# Mutating a nanobody against integration host factor subunit alpha

The target was the alpha subunit of integration host factor, a DNA-bending protein from Gammaproteobacteria. The site lay mostly on helices, with adjoining strands and loops, and mixed hydrophobic and charged side chains.

Target sequence: MALTKADMVEMLYEQLGLNKREAKELVESFFEEVRLALENGRDVKLSGFGNFVLRTKKERPGRNPKTGQEIPISARRVVTFRPGQKLKARVEAYAGNQQ

Starting nanobody: QVQLQESGGGLVAAGGSLRLSCAASGNSLDDYLTGWYRQAPGKERELVASIIDPDLTYYADSVKGRFTISRDNAKNTVYLAMASLKPEDTAVYYCAALDLAAIFLGRSSRKKNGYWGQGTQVTVSS

Modelled complex:
Amino acid sequence: MALTKADMVEMLYEQLGLNKREAKELVESFFEEVRLALENGRDVKLSGFGNFVLRTKKERPGRNPKTGQEIPISARRVVTFRPGQKLKARVEAYAGNQQ
Amino acid sequence: QVQLQESGGGLVAAGGSLRLSCAASGNSLDDYLTGWYRQAPGKERELVASIIDPDLTYYADSVKGRFTISRDNAKNTVYLAMASLKPEDTAVYYCAALDLAAIFLGRSSRKKNGYWGQGTQVTVSS
Repeated sequence: MALTKADMVEMLYEQLGLNKREAKELVESFFEEVRLALENGRDVKLSGFGNFVLRTKKERPGRNPKTGQEIPISARRVVTFRPGQKLKARVEAYAGNQQ
Repeated sequence: QVQLQESGGGLVAAGGSLRLSCAASGNSLDDYLTGWYRQAPGKERELVASIIDPDLTYYADSVKGRFTISRDNAKNTVYLAMASLKPEDTAVYYCAALDLAAIFLGRSSRKKNGYWGQGTQVTVSS
């Protein structure tokens, strides 16, 4: 079962006693701030979890496979998530490997 | 595992300023969602402000523009700078921290993930 925003809201309620409205606002505000940072060209660093890193991919040649006509692939900005070491270790341990 | 100690509360005139401190020991606050809460007499405790890192902050509508949360990682301390204080800001202010990874790991983490300080009184006189 996938983790949802609702699961995060419940965690905040259980661990910190936030009412459901406050917890929902906090979760939604967090993701909105992440989105805004990325839209404005800023990486997002979440200590103990991982980083969202922006890269610019340059325009390059492309081709229409049916006609052979050159159609450039436009420059674009992409986002990559880089897990931190703590998260990687937790994920590897879940795969059932024992020390 | 994290121990939190608030300080900086006191009596201040309306329109005044105050800075609360929340010093942490045991673990670095880098990995925590840290926040300030307050509870006025006869009211439920409410979230005032929270911080994950310097660019990821949240403020309750009642304090936006007047309060600023910040974190000093070298001192392992979270601050709440309060300006333009009003009598309705009178409350006990609590610092709390939640392991950031616990939010994303959900129910698979069954250990204690949230920690509270003992509170500091802020009284704003009219």

All structures and outcomes here were computed, not measured. Numbering is sequential along each chain, rather than by an antibody scheme. Mutations were always in the binder, and each variant was compared with its parent, the best design up to that point.

## Glycine 106 to phenylalanine

Gly106, in CDR3, only grazed the target's Leu3 and Met11. The variant was predicted to be as effective a binder as the parent, which stayed. Phe106 merely brushed Met11, so the ring apparently found little to bury itself against.

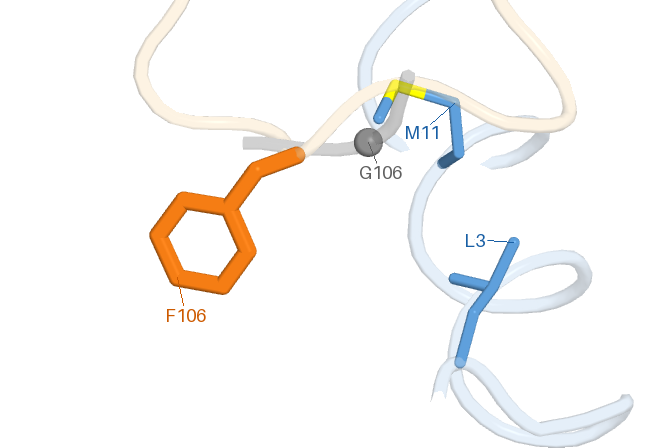
Glycine 106 to phenylalanine near Leu3 and Met11, with the old side chain gray, the new one orange and target residues blue. These views use one predicted model apiece and draw its polar contacts as dashes; the text goes by what most predictions agree on, which may be fewer bonds.

## Aspartate 99 to arginine

Asp99, in CDR3, had marginal contact with the target's Lys86. The variant showed better predicted binding and became the parent. Arg99 had no stable partner, but framework residues Glu44 and Arg45 gained salt bridges to the target's Arg21 and Glu22, respectively. Any benefit was probably indirect.

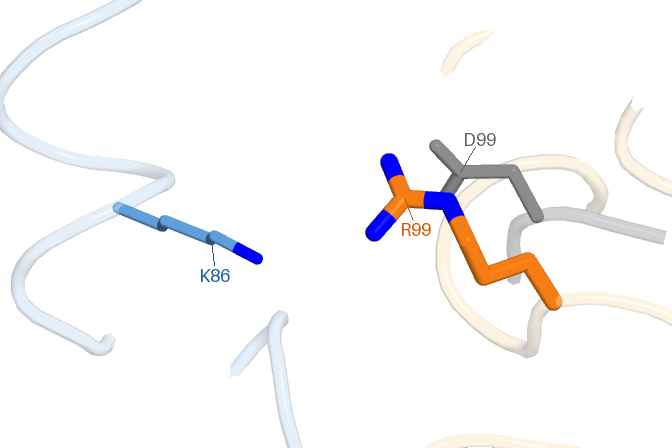
Aspartate 99 to arginine, with the target's Lys86.

## Arginine 99 to tyrosine

Arg99 had no lasting hold on the target. In a word, the prediction for tyrosine was "worse". Tyr99 packed against the target's Arg90, but the binder's Leu56 and Leu100 lost their packing on Val34 and Phe30, respectively, which may have outweighed that gain.

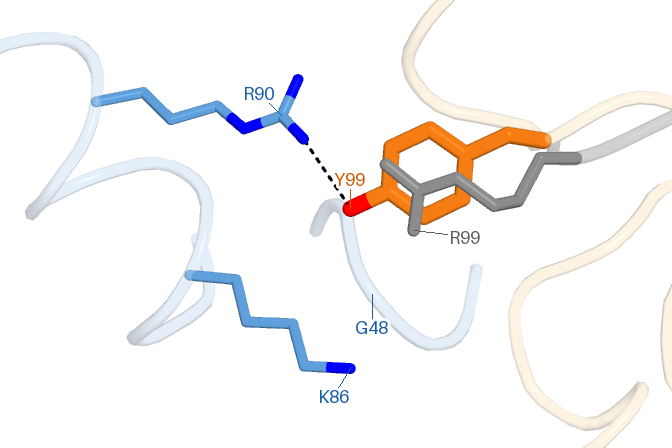
Arginine 99 to tyrosine, with the target's Gly48, Lys86 and Arg90.

## Leucine 56 to proline

Leu56, in CDR2, rested against the target's Glu33 and Val34. Proline presumably made the binder far inferior to the parent. No reliable complex was modelled. Proline shortens the side chain and constrains the backbone, and either could have unseated the loop.

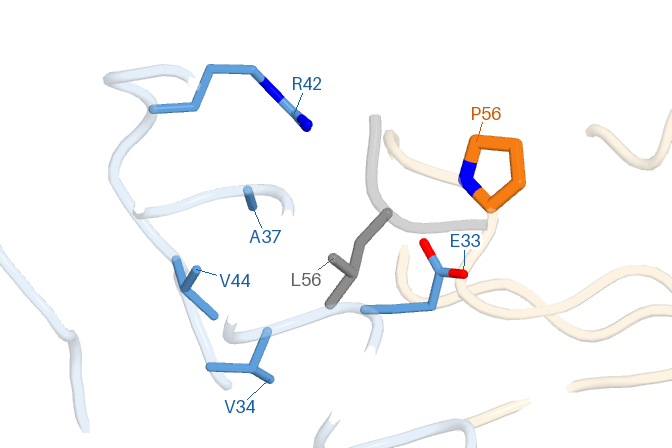
Leucine 56 to proline, laid onto the parent's pose, with the target's Glu33, Val34 and Ala37.

## Leucine 56 to asparagine

This mutation replaced the same leucine beside the target's Glu33 and Val34. It made the predicted interaction much weaker, again leaving no trustworthy pose. Asparagine is close to leucine in size but polar, which suggested that hydrophobic character mattered here.

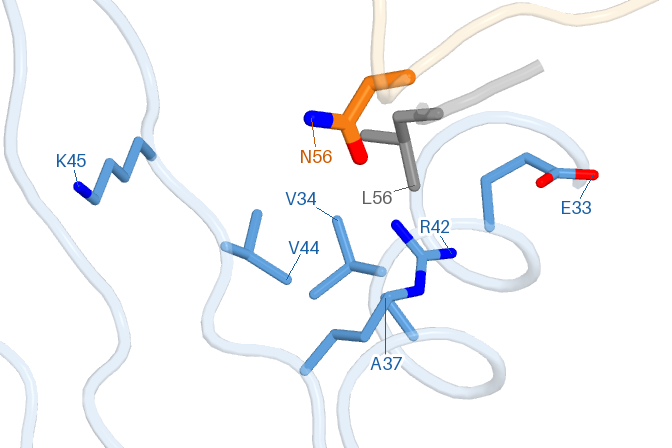
Leucine 56 to asparagine, with the target's Glu33, Val34 and Ala37.

## Asparagine 113 to tyrosine

Asn113, in CDR3, packed on the target's Gln15 and formed a backbone hydrogen bond with it. Introducing tyrosine compromised the predicted affinity. Both contacts survived, so the local picture did not explain the drop, although the framework's salt bridges to the target's Arg21 and Glu22 disappeared.

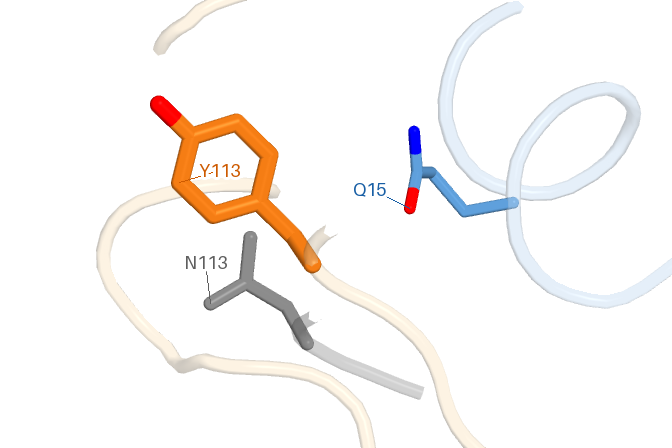
Asparagine 113 to tyrosine, with the target's Gln15.

## Isoleucine 103 to leucine

Ile103, in CDR3, lay against the target's Met8. The variant was predicted to be a stronger binder and became the parent. Leu103 packed on the target's Met11, Leu12 and Phe30, while its neighbour Phe104 picked up Leu3. Moving the branch point one carbon outward probably suited this hydrophobic patch.

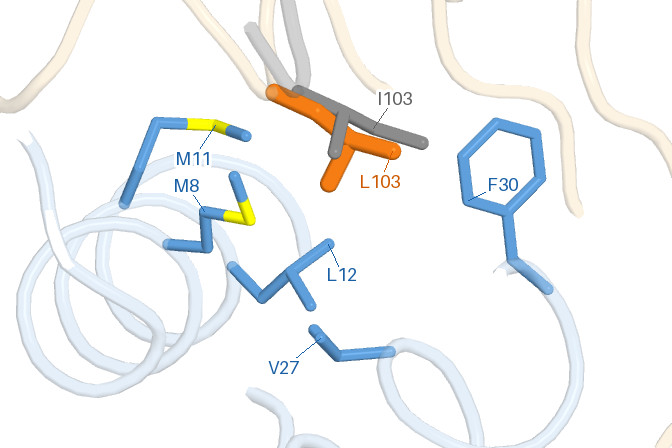
Isoleucine 103 to leucine, with the target's Met8, Met11, Leu12 and Phe30.

## Phenylalanine 104 to leucine

Phe104, in CDR3, nestled among the target's Leu3, Met8, Phe31 and Phe49. The variant showed essentially unchanged predicted binding and was not kept. Leu104 packed on Phe30 and Phe49, and the binder's Leu105 gained the target's Phe49 and Leu87, perhaps compensating for the missing ring.

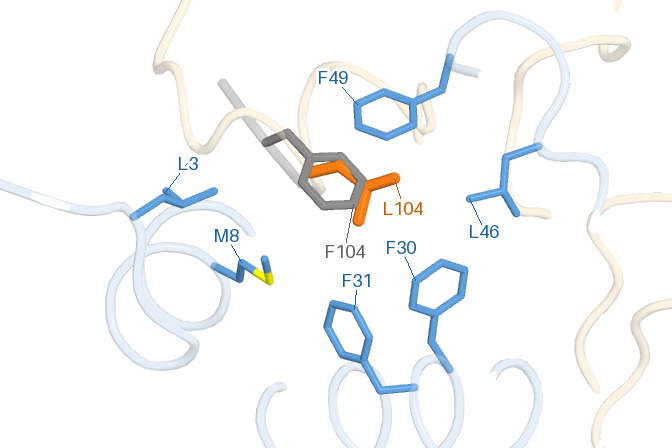
Phenylalanine 104 to leucine, with the target's Leu3, Met8, Phe30, Phe31 and Phe49.

## Leucine 56 to phenylalanine

Leu56 still sat against the target's Glu33 and Val34. I would sum up the prediction as "worse", and by a wide margin. Phe56 kept Glu33 but lost Val34, and several framework contacts vanished. Hydrophobicity alone seemed insufficient, with leucine's shape likely mattering too.

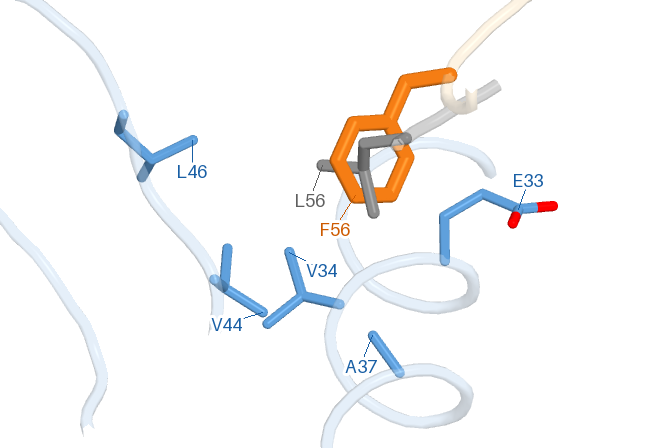
Leucine 56 to phenylalanine, with the target's Glu33, Val34 and Ala37.

## Asparagine 113 to tyrosine, alongside Leu103

In this parent, Asn113 made the same packing contact and backbone hydrogen bond with the target's Gln15. Tyrosine was expected to leave the binder far inferior. Again both contacts persisted while the binder's Glu44 lost its salt bridge to Arg21. The bulkier residue may have shifted how the nanobody sat.

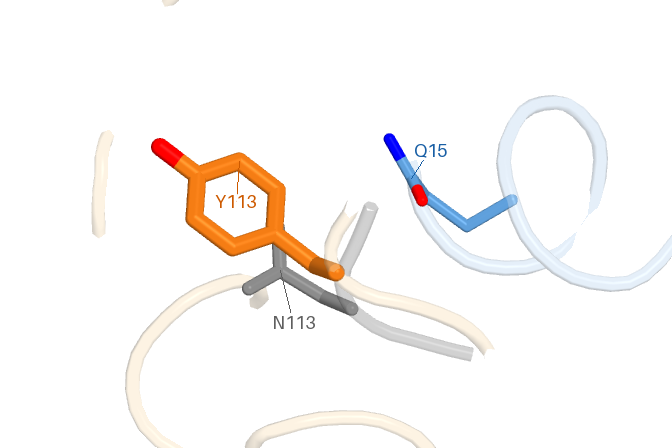
Asparagine 113 to tyrosine in the Leu103 background, with the target's Gln15.

## Arginine 99 to aspartate, leucine 105 to glycine, asparagine 113 to tyrosine

Among these CDR3 residues, Arg99 had no steady partner, Leu105 skimmed the target's Arg90, and Asn113 held Gln15. Together the mutations weakened the predicted interaction. Asp99 formed a salt bridge with Arg90, Gly105 grazed Leu3, and Tyr113 retained Gln15. The framework's bridge to Arg21 went again, as in the earlier Tyr113 variants, but no single mutation could be blamed.

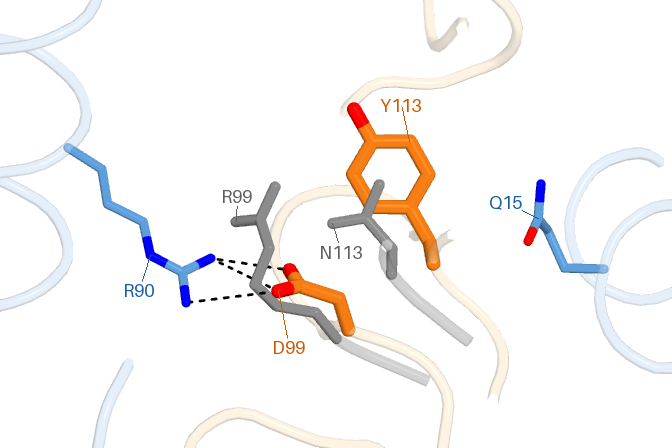
Arginine 99 to aspartate and asparagine 113 to tyrosine, with the parent laid onto the new pose beside the target's Gln15 and Arg90.

## Leucine 100 to methionine, leucine 103 to tyrosine, arginine 107 to lysine

In CDR3, Leu100 packed on the target's Phe30 and Leu46, Leu103 covered Met11, Leu12 and Phe30, and Arg107 brushed Glu14. The combination severely compromised the predicted affinity. Met100 had no stable contact, Tyr103 packed only on Met8, and Lys107 still brushed Glu14. The lost leucine packing was a plausible cause, though the effects could not be separated.

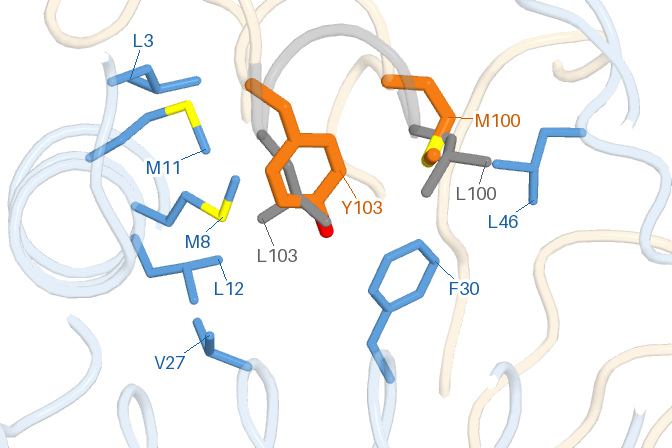
Leucine 100 to methionine and leucine 103 to tyrosine, with the target's Met8, Met11, Leu12, Phe30 and Leu46.

## Phenylalanine 104 to arginine

Phe104 occupied the patch formed by the target's Leu3, Met8, Phe31 and Phe49. The variant was predicted to be a much weaker binder, and its placement was uncertain. Burying a positive charge among those nonpolar side chains was probably too costly.

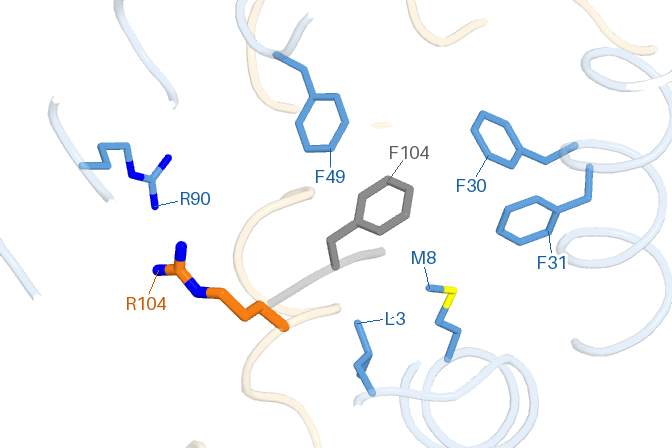
Phenylalanine 104 to arginine, with the target's Leu3, Met8, Phe31 and Phe49.

## Aspartate 30 to glutamate

Asp30, in CDR1, only just reached the target's Ser47. Predicted binding was about unchanged, so the parent stayed. Glu30 remained peripheral, which probably made its extra length unimportant, although the binder's Asp31 gained a hydrogen bond to Ser47.

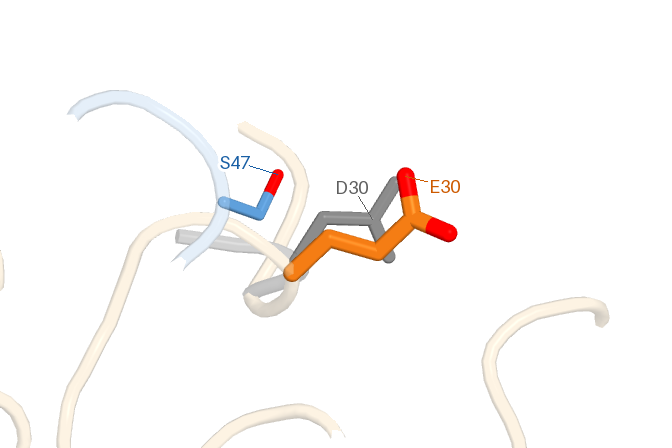
Aspartate 30 to glutamate, with the target's Ser47.

## Aspartate 31 to glutamate, alanine 96 to leucine, arginine 99 to histidine

Asp31, in CDR1, lightly touched the target's Ser47, Gly48 and Lys86, while Ala96 and Arg99 in CDR3 had no steady contacts. The one-word prediction was "better", and this became the parent. Glu31 packed on Ser47 and Gly48 and formed a salt bridge with Lys86. Leu96 grazed the target's Leu16 and Leu26, and His99 had no stable partner. Glutamate's longer reach may have helped, but no variant isolated it.

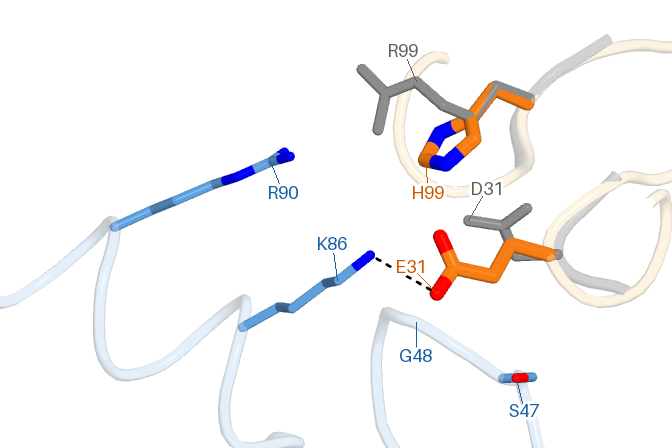
Aspartate 31 to glutamate and arginine 99 to histidine, with the target's Ser47, Gly48, Lys86 and Arg90.

## Phenylalanine 104 to aspartate

Phe104 now packed on the target's Leu3, Met8, Phe30 and Phe49. Aspartate presumably made the binder inferior to the parent. Asp104 only brushed Arg90, and the binder's Leu100 and Leu103 lost Phe30 and Met11, respectively. Like arginine, it seemed ill suited to a hydrophobic patch.

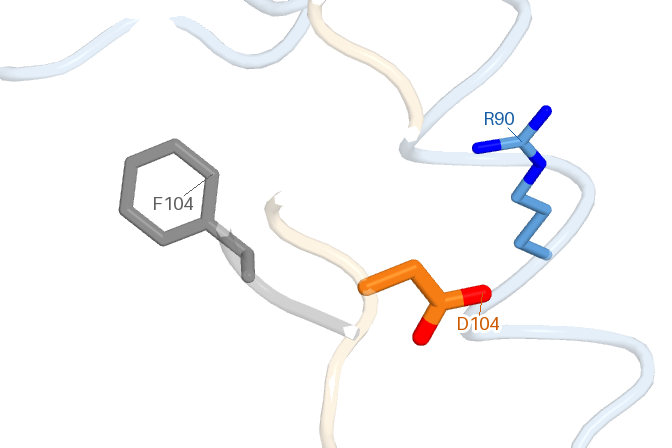
Phenylalanine 104 to aspartate, with the parent laid onto the new pose beside the target's Arg90.

## Leucine 103 to isoleucine, phenylalanine 104 to leucine, arginine 107 to glutamate

Leu103 contacted the target's Met11 and Phe30, Phe104 covered Leu3, Met8, Phe30 and Phe49, and Arg107 lay against Glu10. The predicted interaction was neither stronger nor weaker, and the parent stayed. Ile103 packed on Met8 and Met11, Leu104 packed on Phe30 and Phe49, and Glu107 formed a salt bridge with Arg90. Gains and losses may have cancelled out.

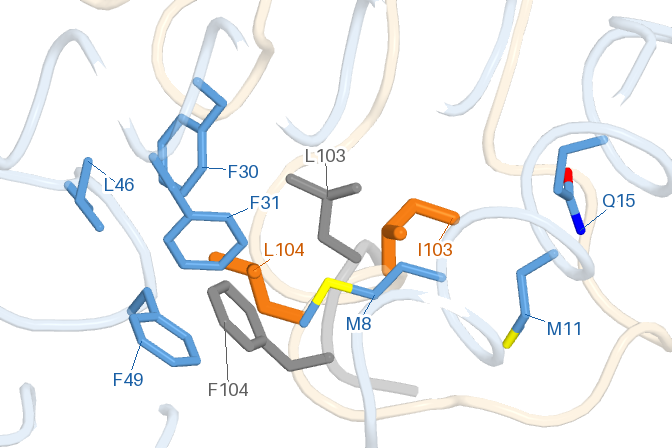
Leucine 103 to isoleucine and phenylalanine 104 to leucine, with the target's Met8, Met11, Phe30 and Phe49.

## The final design and what the target wanted

The best design carried Glu31, Leu96, His99 and Leu103. It had a confidently modelled interface and was predicted to bind far better than the starting nanobody.

Final sequence: QVQLQESGGGLVAAGGSLRLSCAASGNSLDEYLTGWYRQAPGKERELVASIIDPDLTYYADSVKGRFTISRDNAKNTVYLAMASLKPEDTAVYYCLALHLAALFLGRSSRKKNGYWGQGTQVTVSS

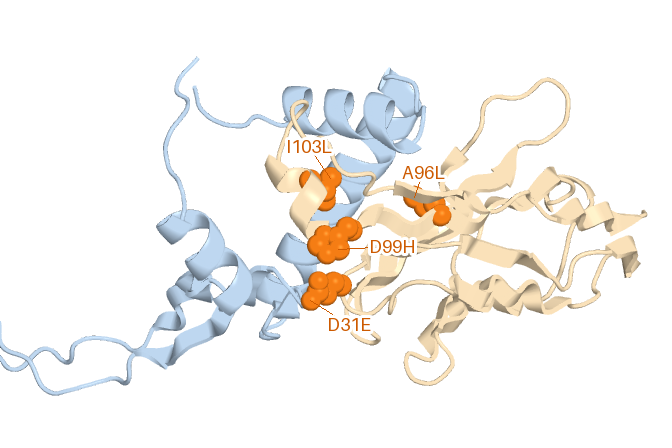
The final complex, with the target pale blue, the binder pale orange and side chains that differ from the start as orange spheres.

The predictions favored a hydrophobic CDR3, with Leu100, Leu103 and Phe104 covering the target's Leu3, Met8, Met11, Phe30, Leu46 and Phe49. At binder position 103, leucine beat isoleucine when compared alone. Position 104 accepted phenylalanine or leucine but neither charge tried. In CDR2, Leu56 against the target's Glu33 and Val34 outperformed proline, asparagine and phenylalanine by a wide margin.

Around that core, the favored design paired the binder's Glu31, Glu44 and Arg45 with the target's Lys86, Arg21 and Glu22, respectively, and held Gln15 through backbone hydrogen bonds from CDR3. Binder positions 30 and 106 tolerated the mutations tried, while position 99 seemed to act indirectly. The predictions argued against charge at 104, replacing Leu56 and tyrosine at 113, and against trusting a new contact that came with lost ones elsewhere.